# Minibinder variants against a VRR-NUC domain-containing protein

The site on this VRR-NUC domain-containing protein poses a problem of mixed chemistry. Aliphatic and aromatic side chains are spread across helix, strand and loop, with charged groups and polar backbone among them. A binder has to cover the greasy surface without leaving those polar groups stripped of water and unpaired.

The target sequence is: MREKFIEKKLVSAVKKQGGLCPKFATPGFDGMPDRIILMPKGRIAFAELKAKGKKPRPLQLSRHRLLRNLGFKVYVIDDAMQIGGVLDDI

The starting design, a helical minibinder of 84 residues, is: MKGDSKKEKREGLTILAYAMAKIVKENYGKKALEKHAAKVKPLLAKNFEKGVLAFLDSVEKLAKKTGKRAEEVLAFVKLFKKLI

Predicted structure:
Amino acid sequence: MREKFIEKKLVSAVKKQGGLCPKFATPGFDGMPDRIILMPKGRIAFAELKAKGKKPRPLQLSRHRLLRNLGFKVYVIDDAMQIGGVLDDI
Amino acid sequence: MKGDSKKEKREGLTILAYAMAKIVKENYGKKALEKHAAKVKPLLAKNFEKGVLAFLDSVEKLAKKTGKRAEEVLAFVKLFKKLI
């Protein structure tokens, strides 16, 4: 399962629930998650998208720790079947 | 949650600023982002934490004034203030 397929499924699922799922571009601040998920009623999370079975790189893991220490939820998604559960958990 | 080091706190504030900037751009457009970011730019240079808080305040006023998507944007502002 390719990362781009999972990305398309995530963006569509977020939009169906009334949310926004833009790319989270951070020039000069490498390793940040691919997407920020902005849901109704102030629900927010970050999503790292990977091809099936691929793991985050060490810098990405460090960024996930930083985000979680701030109180943000960070999800690593490598299977489209995870998307429903991720959106329910936010 | 407070960072363990000065570097981690700065990185956390940077993340919050980027996330709020993206929220403003998506809800109110690039011109609104540029205007409100420019207002706080001098304070960001002088005291980054106070600058980020001032940016959040500027966004709060924008949401209240326009009314557009105000419920959602104000909820994000409230959340982000708690995280600092």

All structures and outcomes here are computed predictions, and none has been tested by experiment. Each round makes one mutation in the incumbent, the best binder design so far.

Round 1. Glu8 to Asp, in helix 1, is predicted to weaken binding. The glutamate only grazes target Leu66, and the variant cannot be placed reliably on the target. Aspartate keeps the charge on a shorter side chain and is less favorable in helices, which may matter, but the contacts do not explain the loss.

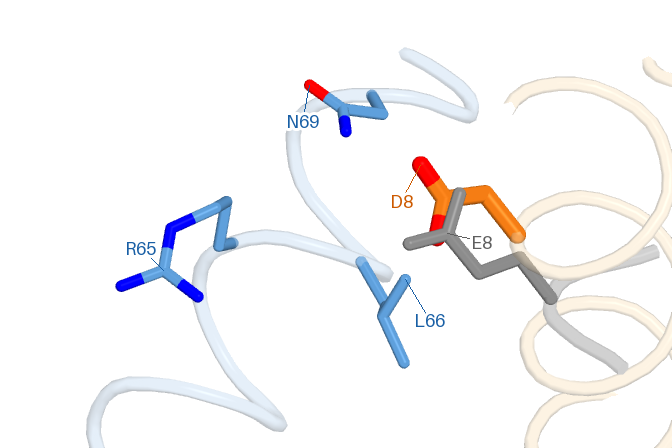
Binder Glu8 to Asp, with the old side chain in gray, the new one in orange, and target Arg65, Leu66 and Asn69 in blue. Throughout, dashed lines are the polar contacts of just the one model drawn; the text counts only contacts that most of the models share.

Round 2. With Ile15 to Tyr, also in helix 1, predicted affinity falls. The isoleucine nestles among target Phe29, Met32, Leu66, Leu67 and Leu70. The variant has no dependable pose, but a large ring tipped with a hydroxyl is plausibly too bulky and polar for this hydrophobic pocket.

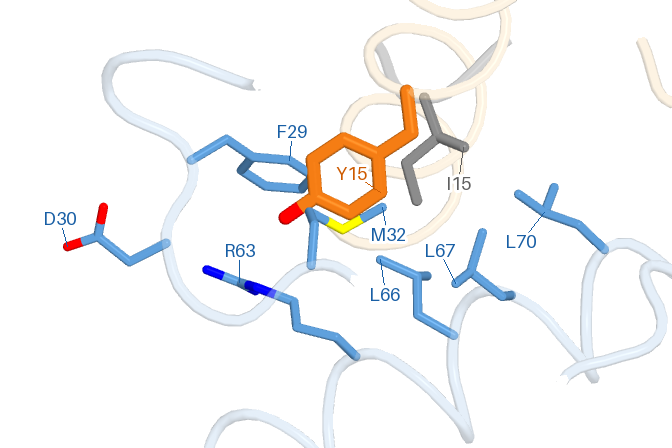
Binder Ile15 to Tyr, overlaid on the incumbent's pose, among target Phe29, Met32, Leu66, Leu67 and Leu70.

Round 3. Glu26 to Met, further along helix 1, leaves predicted affinity about the same. Glutamate rests against target Pro22, while methionine reaches target Leu20 as well. The added nonpolar contact brings no clear benefit, so the incumbent keeps Glu26.

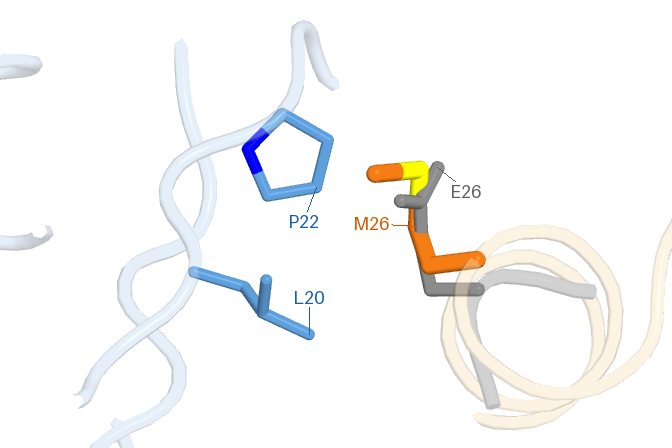
Binder Glu26 to Met beside target Leu20 and Pro22.

Round 4. Phe76 to Ile, in helix 4, underperforms in silico. The ring lies against target Leu38 and Gly42, and the mutant's placement is uncertain. A glycine leaves the strand surface open to a flat ring, and a shorter, branched side chain probably covers it less well.

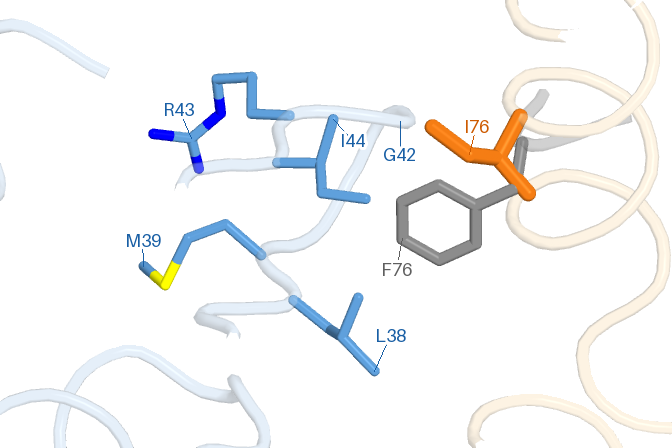
Binder Phe76 to Ile, overlaid on the incumbent's pose, near target Leu38, Gly42 and Ile44.

Round 5. Predicted affinity falls with Ile23 to Val in helix 1. Isoleucine contacts Leu38 on a target strand. No convincing complex emerges for valine, which is one carbon smaller and may fall short of that leucine.

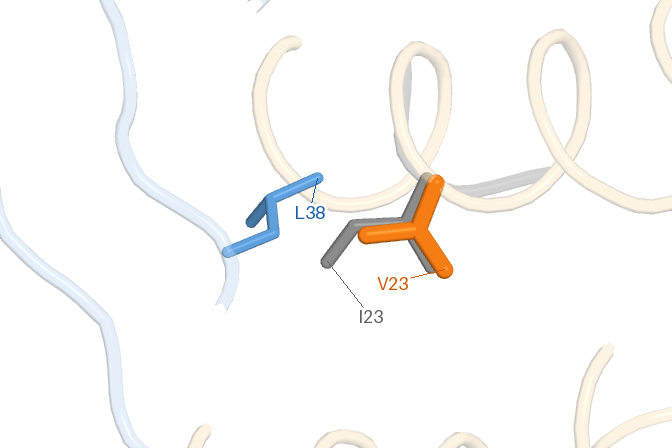
Binder Ile23 to Val, overlaid on the incumbent's pose, with target Leu38.

Round 6. Ala19 to Phe, in helix 1, is predicted to weaken binding. The alanine methyl makes only glancing contact with target Phe24 and Ile36. The variant does not dock with confidence, and a likely reading is that the gap is too narrow for a phenyl ring.

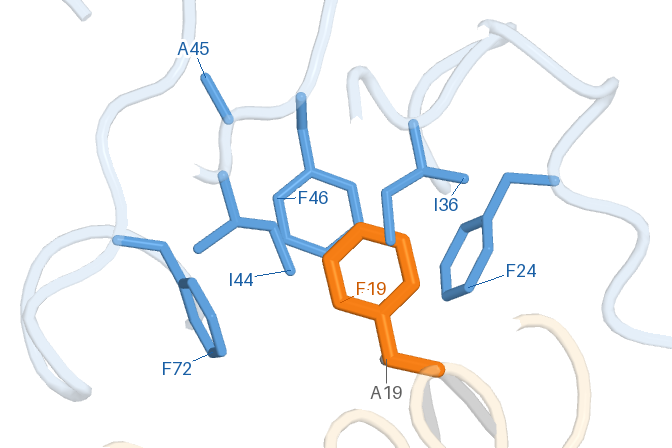
Binder Ala19 to Phe, overlaid on the incumbent's pose, near target Phe24, Ile36, Ile44 and Phe46.

Round 7. Glu72 to Ile, in helix 4, underperforms in silico. The glutamate just brushes target Pro40, and the mutant gives no trustworthy contacts. A hydrophobic side chain may have little to bury at this edge, though the cause remains unclear.

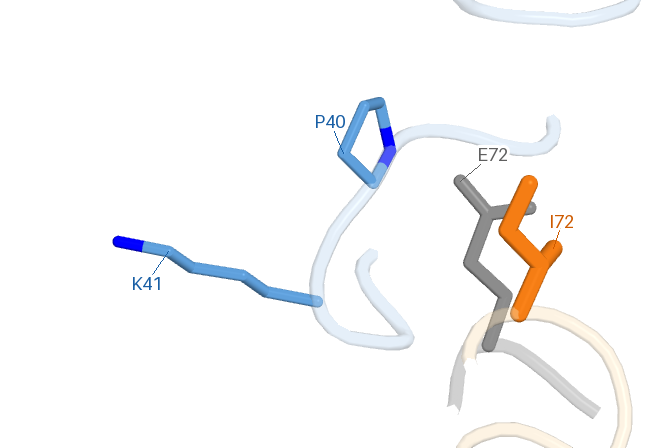
Binder Glu72 to Ile near target Pro40 and Lys41.

Round 8. On changing Glu26 to Lys, predicted affinity falls. Whether the contact with target Pro22 survives is unknown, because the pose is unreliable. Neutral methionine is tolerated here, so the trouble seems to lie in adding positive charge more than in removing negative charge.

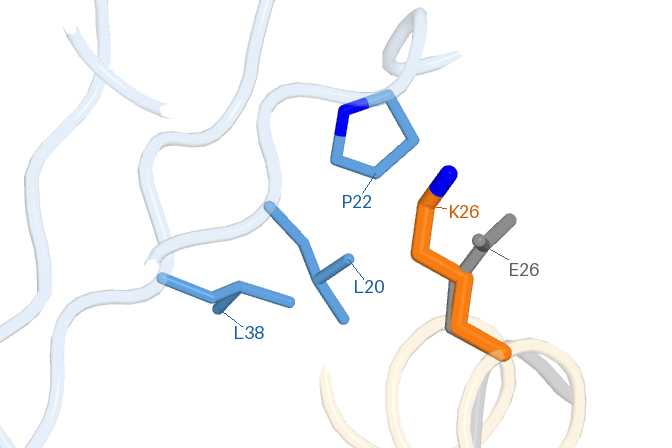
Binder Glu26 to Lys, overlaid on the incumbent's pose, with target Leu20, Pro22 and Leu38.

Round 9. Ile23 to Leu is predicted to weaken binding. Leucine offers target Leu38 the same volume with a different branch point, yet the complex becomes poorly defined. Together with the valine result, this suggests that both reach and shape matter.

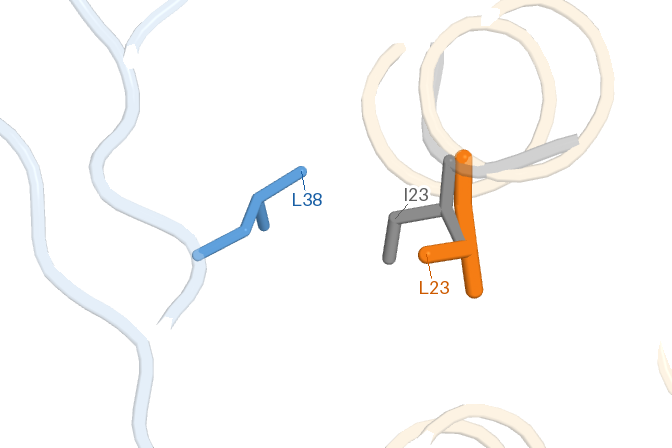
Binder Ile23 to Leu, overlaid on the incumbent's pose, with target Leu38.

Round 10. Glu26 to Asp underperforms in silico. The charge is retained, but no reliable pose is found. Glutamate and methionine both extend to target Pro22, whereas aspartate may be too short, or may destabilize the helix.

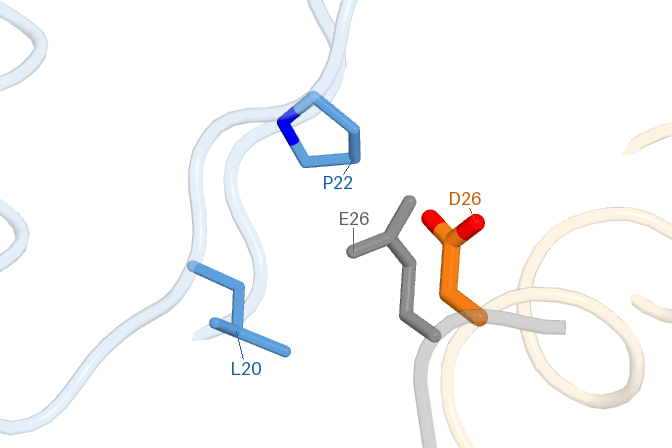
Binder Glu26 to Asp beside target Leu20 and Pro22.

Round 11. Predicted affinity falls with Phe80 to Tyr in helix 4. The phenylalanine sits against target Ile44 and Phe72. The tyrosine's position is uncertain, but its hydroxyl would presumably be costly to bury between such nonpolar neighbors.

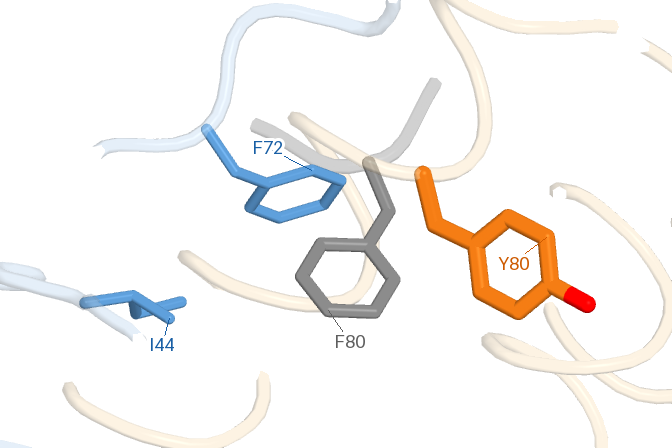
Binder Phe80 to Tyr with target Ile44 and Phe72.

Round 12. Phe80 to Leu is predicted to weaken binding. Again the model cannot settle on a complex. Leucine is hydrophobic but smaller, so the broad aromatic ring may be what allows this position to span target Ile44 and Phe72.

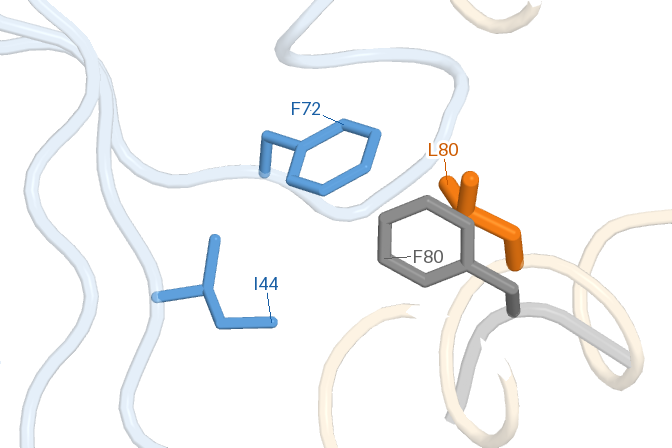
Binder Phe80 to Leu with target Ile44 and Phe72.

Round 13. With Lys22 to Asn, in helix 1, predicted affinity rises sharply. Lysine leans on target Pro22, whereas asparagine lies against target Phe24 and hydrogen bonds to the backbone of target Ala25. Binder Ala19 also closes onto that phenylalanine. The short, neutral amide probably lets the helix sit snugly against the loop while satisfying its backbone. This variant replaces the starting design as the incumbent.

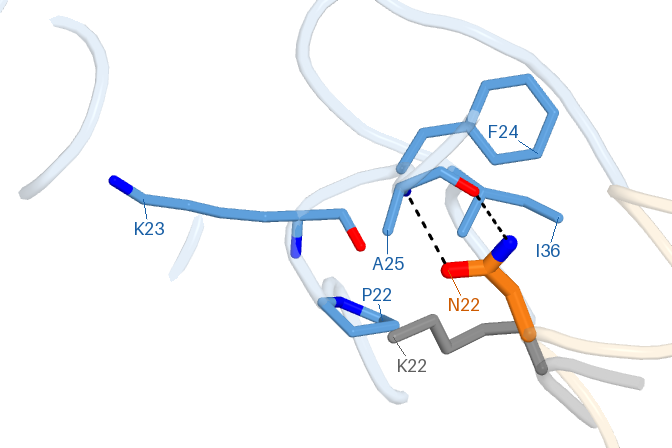
Binder Lys22 to Asn with target Pro22, Lys23, Phe24, Ala25 and Ile36.

Round 14. Arg69 to Leu, in a binder loop, underperforms by a wide margin in silico. Arginine makes only marginal contact with target Leu20, and the mutant has no credible placement. So light a contact does not explain so large a loss, although the loop may depend on arginine's length or polarity. Arg69 stays.

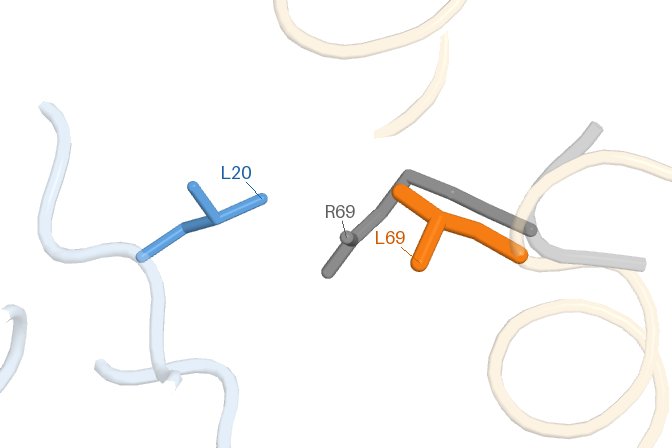
Binder Arg69 to Leu, overlaid on the incumbent's pose, with target Leu20.

Round 15. Asn27 to Ile, in helix 1, is predicted to strengthen binding. Asparagine hardly reaches target Leu20, while isoleucine settles against it, plausibly giving the leucine a better-matched, nonpolar partner. Elsewhere, binder Asn22 adds packing against target Ala25 and binder Arg69 hydrogen bonds to the backbone of target Gly18, though binder Tyr18 loses contact with target Phe29. Ile27 is carried forward alongside Asn22.

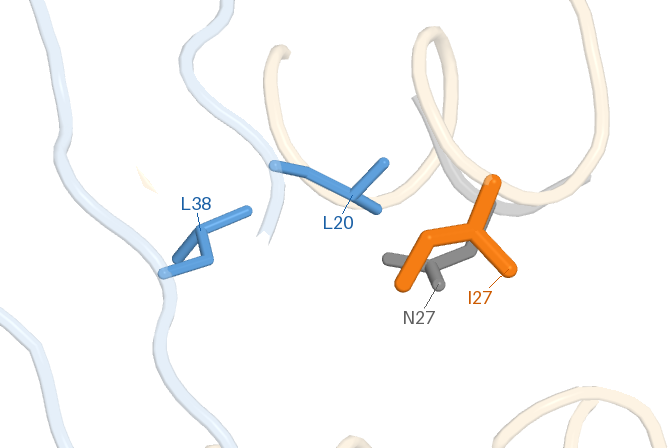
Binder Asn27 to Ile with target Leu20 and Leu38.

Round 16. With Ile15 to Ala, predicted affinity falls. Of the target pocket around the isoleucine, alanine reaches only Met32. Binder Leu16, Tyr18 and Ala19 pick up target Leu70, Phe29 and Phe46, respectively, but Tyr18 leaves target Phe24 and binder Phe76 leaves target Leu38 and Gly42. The interface appears to shift around an underfilled pocket without making up the loss, and the incumbent stands.

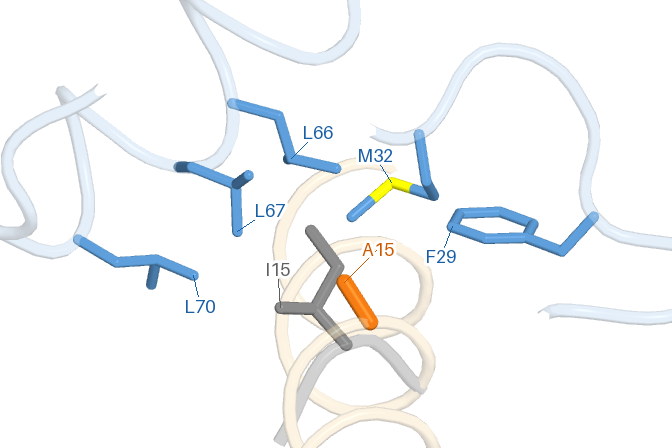
Binder Ile15 to Ala among target Phe29, Met32, Leu66, Leu67 and Leu70.

Round 17. Leu83 to Trp, near the end of helix 4, underperforms in silico. Leucine contacts target Phe72, whereas tryptophan meets target Leu70 instead, and binder Phe76 gains a contact with target Arg43. The bulky indole may not fit where leucine does, and the new contacts apparently fail to compensate.

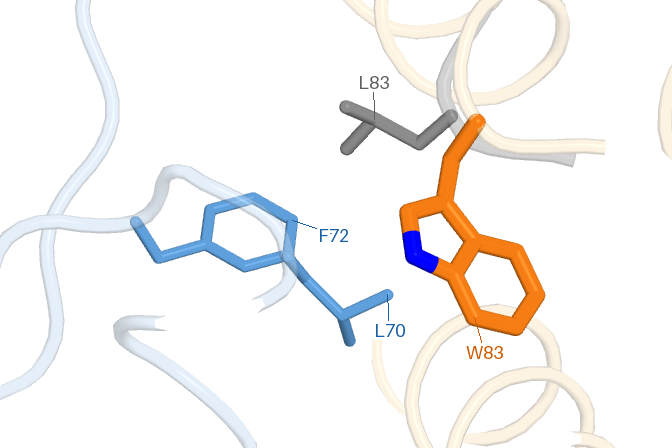
Binder Leu83 to Trp with target Leu70 and Phe72.

The best design overall is the one from round 15, combining Lys22 to Asn with Asn27 to Ile. Its interface is modelled with confidence, and its predicted affinity is far above that of the start.

Its sequence is: MKGDSKKEKREGLTILAYAMANIVKEIYGKKALEKHAAKVKPLLAKNFEKGVLAFLDSVEKLAKKTGKRAEEVLAFVKLFKKLI

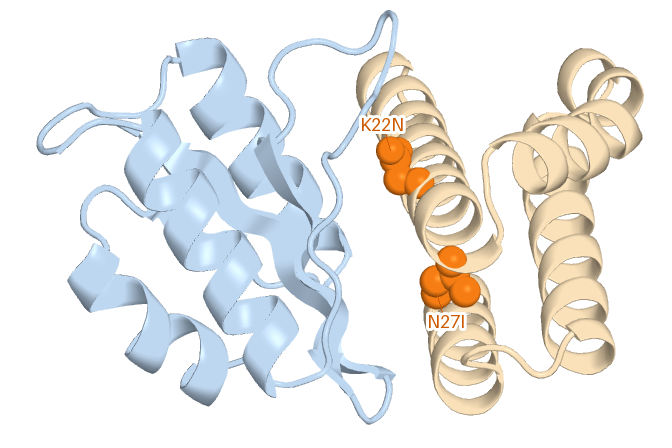
The final complex, with the target in pale blue, the binder in pale orange, and binder Asn22 and Ile27 as orange spheres.

The predictions favor a closely fitted hydrophobic face built from binder helices 1 and 4. On helix 1, Ile15 fills the pocket formed by target Phe29, Met32, Leu66, Leu67 and Leu70, while Ile23 meets target Leu38 and Ile27 covers target Leu20. On helix 4, phenylalanine is preferred at position 76, over target Leu38, Gly42 and Ile44, and at position 80, against target Ile44 and Phe72, with binder Leu83 alongside.

Around that face, the favored polar residues have definite partners. A small amide at binder position 22 bonds to the backbone of target Ala25, and binder Arg69 reaches the backbone of target Gly18. Binder Glu11 forms a salt bridge with target Arg63 and binder Tyr18 bonds to the backbone of target Pro27, although no round tests either residue. Binder position 26 accepts glutamate or methionine better than lysine or aspartate.

The predictions argue against resizing or reshaping the binder's fitted hydrophobic side chains, crowding position 19, adding a hydroxyl at position 80, or shortening Glu8. A light contact is also no guarantee that a greasier residue will help: isoleucine is favored at binder position 27, but Arg69 and Glu72 both fare better in silico than their aliphatic replacements.